The target is general transcription and DNA repair factor IIH subunit TFB5 from Solanum.

Target sequence: MVNAVKGLYLSCDIPMTQFIINMNASLPQSQKFIIHVLDNTHLFVRSDMAGMIRSAISDFRDANTYEKPA

Starting nanobody, numbered sequentially along the chain: QWQLVESGGGLVQAGGSLRLSCTASGFAIRRFVLGWYRQTAGNEREWVAAITRRGRTDYADSVKGRFTISRDNAKNTVYLQMNSLKPEDTAVYYCAALGPPSPYSSTFGLYWGQGTPVTVSS

Every structure and binding effect described here was predicted by computation, and none was measured.

## Step 1: Leu110Asn

In the Leu110Asn variant, predicted recognition of the target was poorer than in the starting design, which remained the current lead. Leu110, in the binder's CDR3, had rested against target Gln31 and Met49 and formed a backbone hydrogen bond with Gln31. With asparagine there, no reliable bound arrangement emerged. The two side chains are similar in size, so the likely cost was placing a polar amide against the nonpolar methionine.

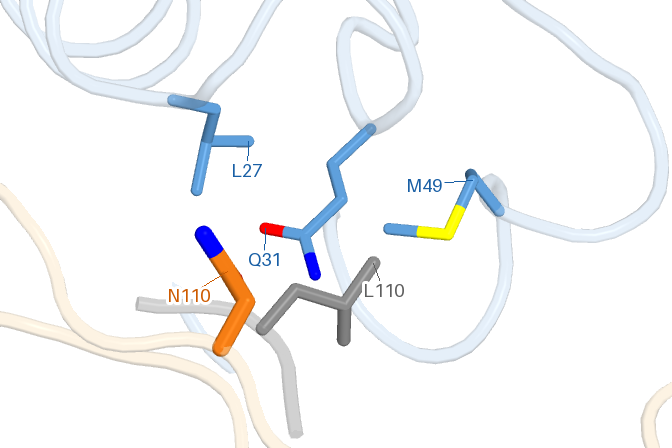
Leu110Asn laid onto the earlier design's pose, with the old side chain in gray, the new one in orange and target Leu27, Gln31 and Met49 in blue. Dashes in these pictures mark polar contacts in a single prediction; the description keeps to bonds found in a majority of the models.

## Step 2: Gly35Arg

The sequence containing Gly35Arg was predicted to bind more loosely than the current lead. Gly35 of CDR1 had only grazed target Met52, and the arginine variant could not be placed on the target with confidence. Because glycine has no side chain, a light contact need not mean spare room. A long, charged residue probably crowded this nonpolar part of the interface.

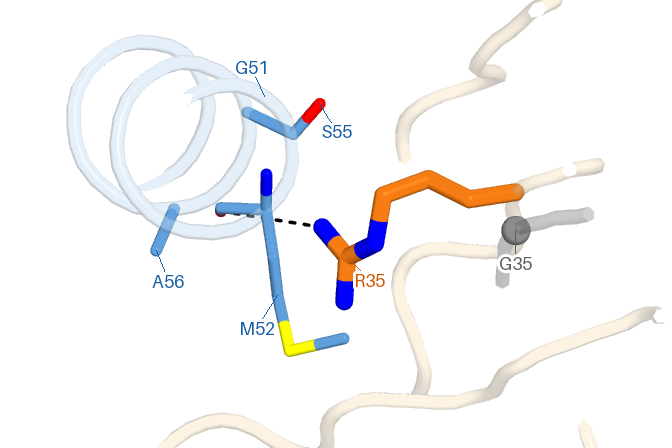
Gly35Arg beside target Gly51, Met52, Ser55 and Ala56.

## Step 3: Leu110Glu

For Leu110Glu, the computed binding verdict was unfavorable relative to the current lead. Leucine's contacts with target Gln31 and Met49 gave way to an uncertain complex. A carboxylate is costly to remove from water, and a methionine neighbor offers little in return. As with asparagine, the result suggested that this CDR3 position needed a nonpolar surface.

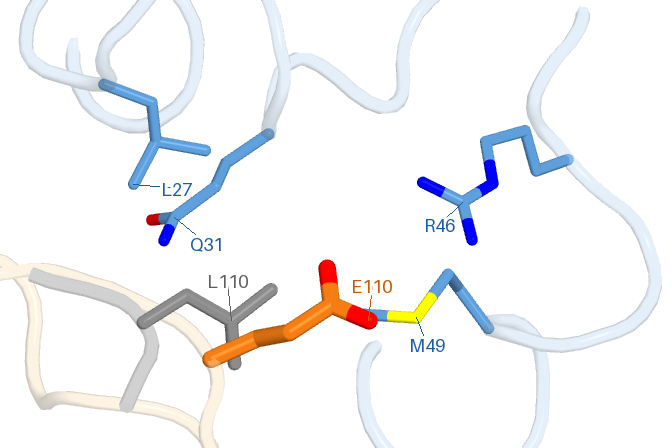
Leu110Glu with target Leu27, Gln31, Arg46 and Met49.

## Step 4: Leu98Glu

Versus the current lead, the Leu98Glu variant was predicted to be the weaker binder. Leu98 of CDR3 had lain against two target methionines, Met23 and Met52, whose flexible side chains suit a hydrocarbon partner. The variant had no dependable binding mode, plausibly because glutamate brought an unpaired charge into that greasy patch.

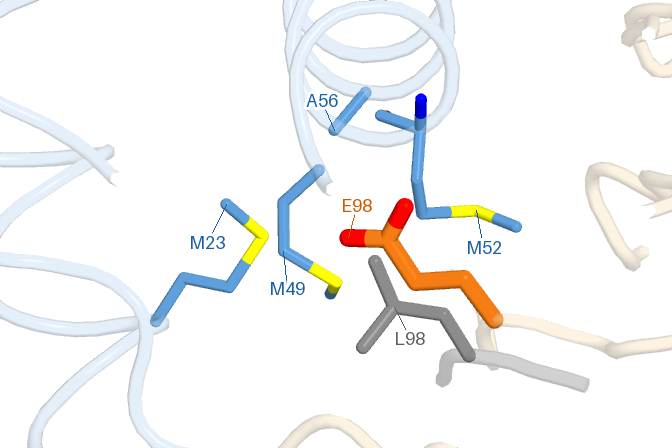
Leu98Glu among target Met23, Met49, Met52 and Ala56.

## Step 5: Arg53Ile

Arg53Ile merited a look because it impaired modelled binding relative to the current lead. Arg53, in CDR2, had leaned on target Asp59 and formed a salt bridge with it. The isoleucine variant gave no trustworthy complex to inspect. Its side chain could offer the aspartate neither a positive charge nor a hydrogen bond, which may have left that acidic group poorly accommodated.

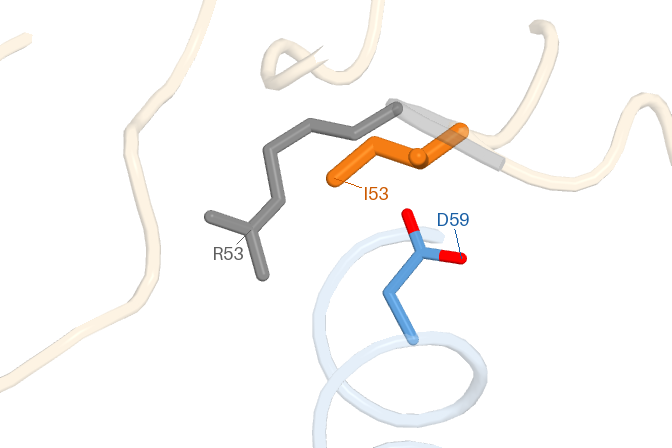
Arg53Ile next to target Asp59.

## Step 6: Phe108Leu

Introducing Phe108Leu into the current lead decreased its predicted affinity for the target. The ring of Phe108, in CDR3, had covered target Met23 and Ser26, whereas leucine left the binder's placement unresolved. Both residues are hydrophobic, so that property alone seemed insufficient. The broad, flat face of an aromatic ring probably mattered as well.

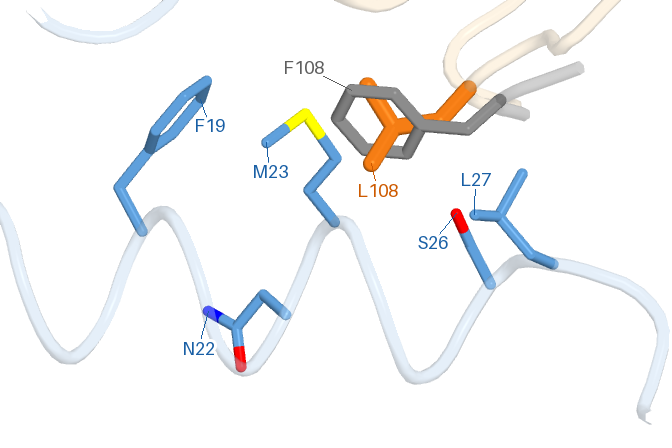
Phe108Leu with target Phe19, Asn22, Met23, Ser26 and Leu27.

## Step 7: Leu110Val

In the Leu110Val variant, computed recognition of the target was poorer than in the current lead, and no convincing bound structure emerged. Valine kept the position nonpolar, but it is shorter than leucine and branches closer to the backbone, so it may have fallen short of target Gln31 and Met49. Together, the three swaps at binder position 110 suggested that shape mattered alongside hydrophobicity.

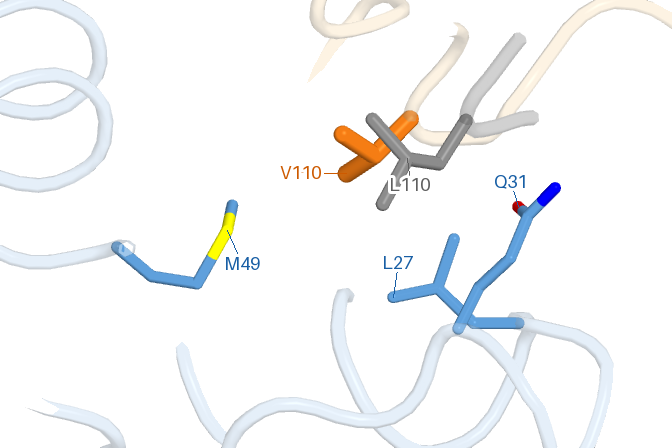
Leu110Val near target Leu27, Gln31 and Met49.

## Step 8: Phe108Trp

The sequence containing Phe108Trp was predicted to bind more tightly than the current lead and took its place. Phenylalanine had contacted target Met23 and Ser26. Tryptophan kept the Met23 contact, reached target Phe19 and engaged Ser26 through a backbone hydrogen bond. Its larger ring system probably covered more of the nonpolar face of this helix, a reading consistent with the predicted order of leucine below phenylalanine below tryptophan.

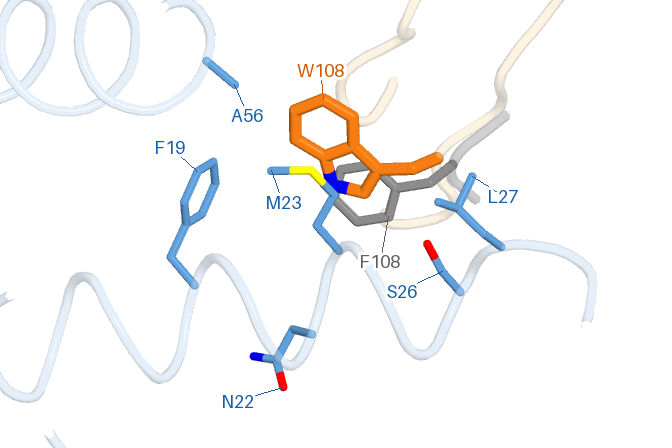
Phe108Trp with target Phe19, Asn22, Met23, Ser26, Leu27 and Ala56.

## Step 9: Arg53Tyr

For Arg53Tyr, the predicted binding verdict was strongly unfavorable. In the current lead, which now carried Trp108, binder Arg53 lay against target Asp59 and held it through both a salt bridge and a backbone hydrogen bond. The tyrosine variant could not be positioned reliably. Although tyrosine can donate a hydrogen bond, its hydroxyl sits at the far end of a rigid ring, and that bulk may have kept CDR2 from settling against the aspartate.

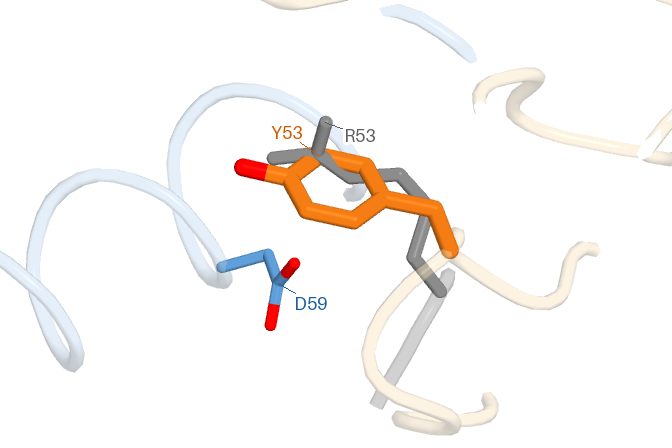
Arg53Tyr beside target Asp59.

## Step 10: Arg56Lys

Versus the current lead, the Arg56Lys variant was expected to be about as good a binder, and the swap was not kept. Arg56 of CDR2 had formed a hydrogen bond with target Ser58 and a salt bridge with target Asp62. Lysine preserved only the salt bridge, suggesting that the bond to Ser58 contributed little and that either positive side chain could serve.

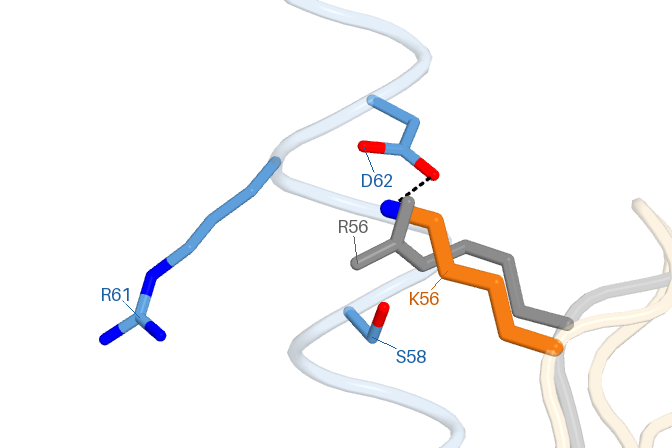
Arg56Lys with target Ser58, Arg61 and Asp62.

## Step 11: Thr52Ser

Thr52Ser deserved attention because it improved predicted binding over the current lead, and it was carried forward with Trp108. Thr52 of CDR2 had sat against target Ser55 and Asp59. Serine still touched Ser55, while adding a backbone hydrogen bond to it and a hydrogen bond to Asp59. Nearby, binder Arg54 gained a backbone hydrogen bond to target Asp59, and binder Arg56 lost its bond to target Ser58. Removing threonine's methyl group while keeping the hydroxyl apparently let the loop adopt a better geometry for hydrogen bonding.

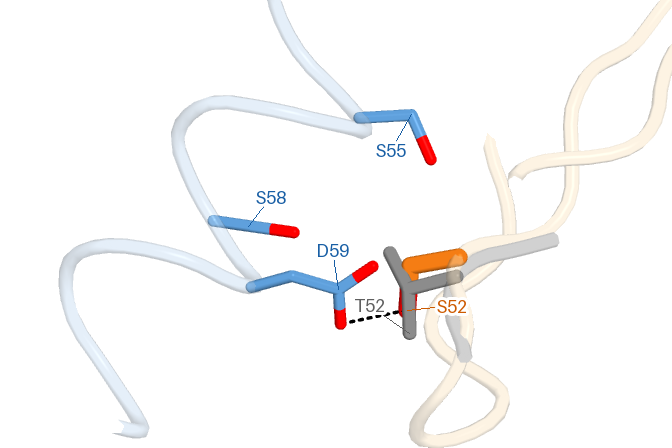
Thr52Ser alongside target Ser55, Ser58 and Asp59.

## Step 12: Val33Ala

Introducing Val33Ala into the current lead decreased its computed affinity. Val33 of CDR1 had touched target Met52, Ser55 and Ala56, but alanine reached only the last two. Binder Ser52 also lost its packing against target Ser55, and binder Arg54 lost a salt bridge with target Asp62. A new backbone hydrogen bond between binder Ile51 and target Ser55 evidently did not compensate. Valine's two extra carbons probably both filled the space beside the methionine and helped seat CDR2.

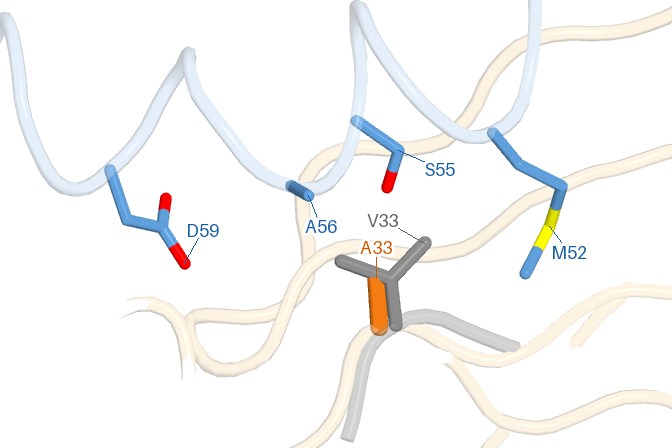
Val33Ala with target Met52, Ser55, Ala56 and Asp59.

## Step 13: Ser52Tyr

The sequence containing Ser52Tyr was predicted to bind far more loosely than the current lead. Tyrosine pressed against target Ser55, Ser58 and Asp59 but made neither of serine's hydrogen bonds, and the binder shifted on the target. Binder Val33 left target Met52, Ser55 and Ala56 for Asp59, while framework Trp47 gained a hydrogen bond to target Ser55. The ring seemed too large for this site, gaining contacts of its own at the cost of displacing a well-fitted neighbor.

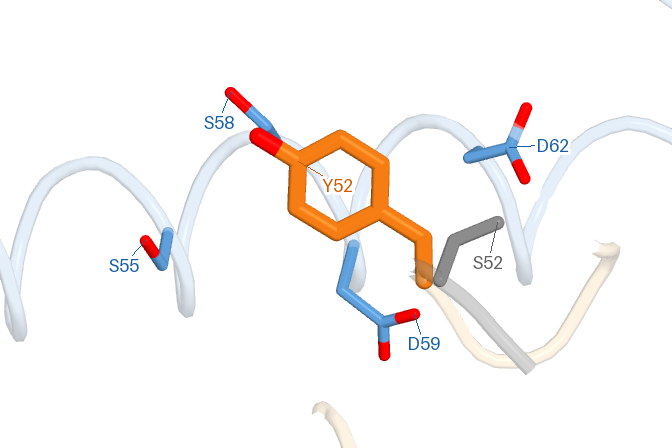
Ser52Tyr with the old binder laid onto the new pose, near target Ser55, Ser58, Asp59 and Asp62.

## Step 14: Pro100Arg

For Pro100Arg, the modelled binding verdict was favorable, and the swap joined Trp108 and Ser52 in the current lead. Neither proline nor arginine made a persistent contact with the target from this CDR3 position, so the contacts did not explain the gain. Releasing proline's constraint on the backbone might have helped the loop, but that remained conjecture.

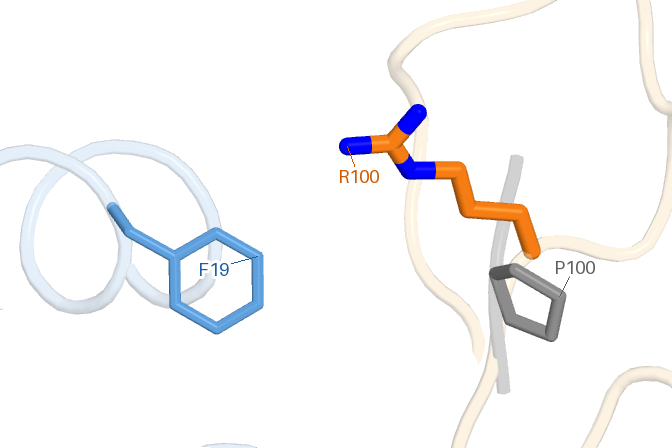
Pro100Arg shown with target Phe19.

## Step 15: Val33Ile

Versus the current lead, the Val33Ile variant was predicted to be a roughly equal binder, so valine stayed. Isoleucine met the same target residues, Met52, Ser55 and Ala56, and binder Arg56 regained its hydrogen bond to target Ser58. Set beside the alanine result, this suggested that valine already supplied enough nonpolar bulk, and that one more carbon was tolerated without benefit.

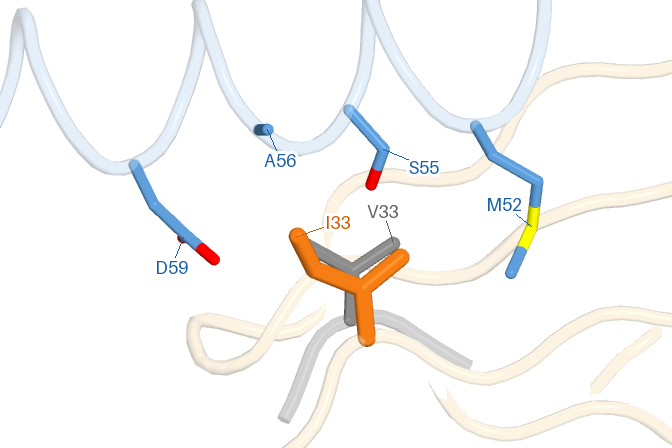
Val33Ile among target Met52, Ser55, Ala56 and Asp59.

## Step 16: Arg53Ser

Arg53Ser was worth examining because it left predicted binding about level with the current lead, which kept arginine. By this stage, binder Arg53 touched target Asp59 and formed a backbone hydrogen bond with it, but no longer showed the earlier salt bridge. Serine kept the backbone bond and exchanged the packing for another hydrogen bond to Asp59. A positive charge therefore seemed dispensable in this background when a small polar group took its place.

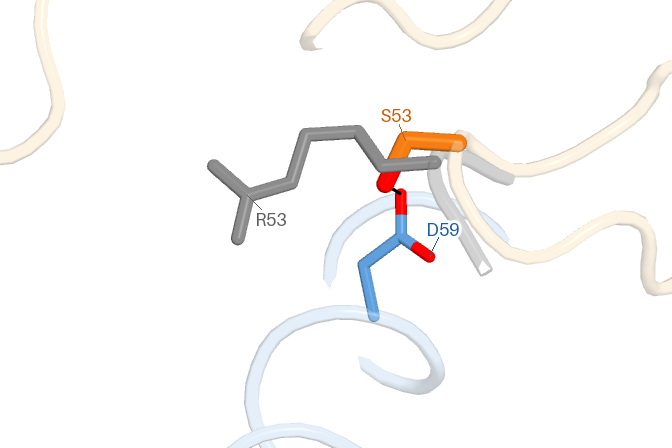
Arg53Ser near target Asp59.

## Step 17: Arg53Thr

Introducing Arg53Thr into the current lead left its expected affinity essentially unchanged, and the swap was not adopted. Threonine retained arginine's packing and backbone hydrogen bond with target Asp59 and added another hydrogen bond, while binder Ser52 lost its packing against target Ser55. Small hydroxyl-bearing residues thus appeared to suit the aspartate better than isoleucine or tyrosine, although those two had been tried in earlier leads and the comparison was indirect.

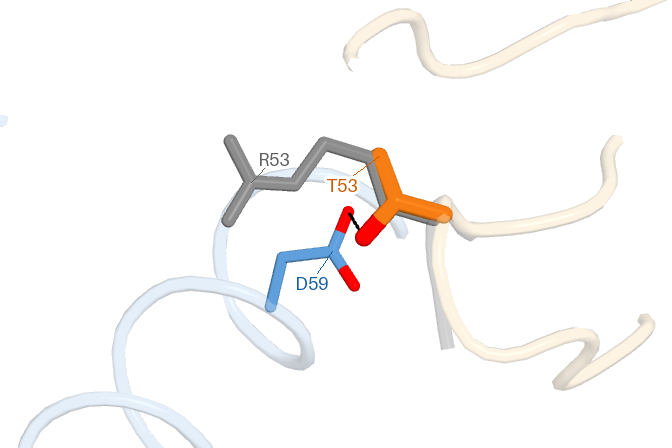
Arg53Thr shown with target Asp59.

## Step 18: Gly109Lys

In the Gly109Lys variant, predicted recognition of the target was improved over the current lead, and the swap was carried forward. At this CDR3 position, glycine and lysine alike only brushed target Leu27, so no new contact accounted for the result. The residue lay between binder Trp108 and Leu110, and replacing a flexible glycine may have steadied those two contact residues.

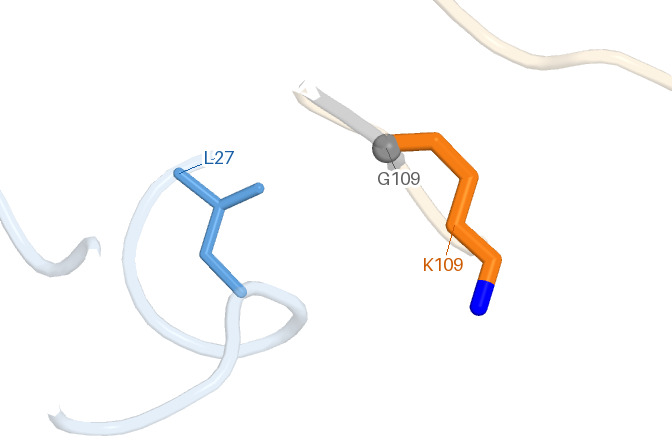
Gly109Lys beside target Leu27.

## Step 19: Ser106Asp

The sequence containing Ser106Asp was computed to bind about as tightly as the current lead, and serine was retained. Both residues made only glancing contact with target Ser26. This part of CDR3 probably stayed exposed to water, where an added negative charge would neither cost nor contribute much.

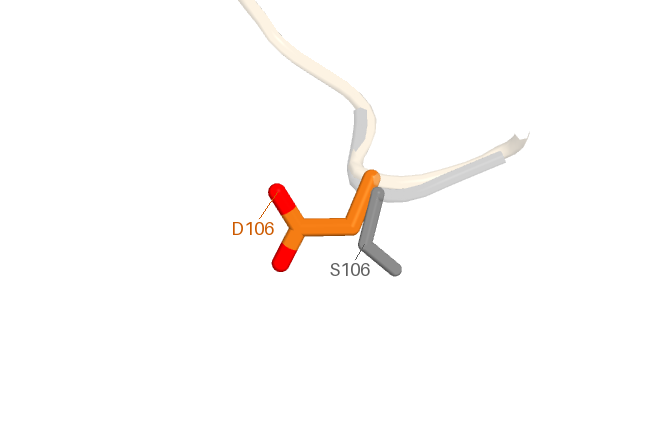
Ser106Asp, with no target residue close enough to be drawn.

## The resulting design and its interface

The best design overall carried Thr52Ser, Pro100Arg, Phe108Trp and Gly109Lys. It was predicted to bind far better than the starting nanobody, and its interface was modelled with confidence.

Final sequence: QWQLVESGGGLVQAGGSLRLSCTASGFAIRRFVLGWYRQTAGNEREWVAAISRRGRTDYADSVKGRFTISRDNAKNTVYLQMNSLKPEDTAVYYCAALGRPSPYSSTWKLYWGQGTPVTVSS

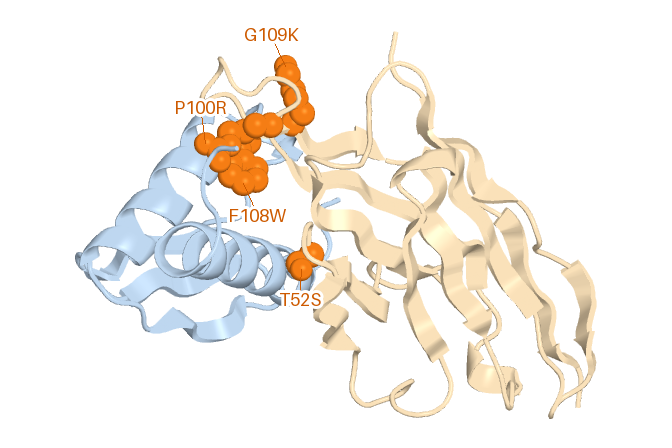
The whole final complex, with the target in pale blue, the binder in pale orange and the side chains that differ from the start as orange spheres.

The predictions favored generous nonpolar coverage of the target's methionines. Binder position 108 did best with tryptophan, spanning target Phe19 and Met23. Leucine was preferred at binder position 98, against target Met23 and Met52, and at position 110, against target Gln31 and Met49. Binder position 33 accepted valine or isoleucine, both large enough to reach target Met52.

Along the target's polar stretch from Ser55 to Asp62, the predictions favored a close-fitting CDR2 rich in hydrogen bonds. This meant serine at binder position 52, arginine, serine or threonine at 53, and arginine or lysine at 56 to pair with target Asp62. In CDR3, Arg100 and Lys109 were also preferred, though for no reason evident in their contacts.

Several other residues supported the modelled interface but were never varied. In the binder's framework, Tyr37 met target Asp48 and Met52, Trp47 lay over target Gly51, and Arg45 paired with target Asp48 despite the like charge of nearby target Arg46. Salt bridges also joined binder Arg54 to target Glu67, and binder Asp58 to target Arg54.

The predictions argued against polar or acidic replacements for the binder's two contact leucines, against smaller side chains at positions 33, 108 and 110, and against isoleucine at 53. They also disfavored bulk where the fit appeared close, as with arginine at 35 and, most strongly, tyrosine at 52 or 53.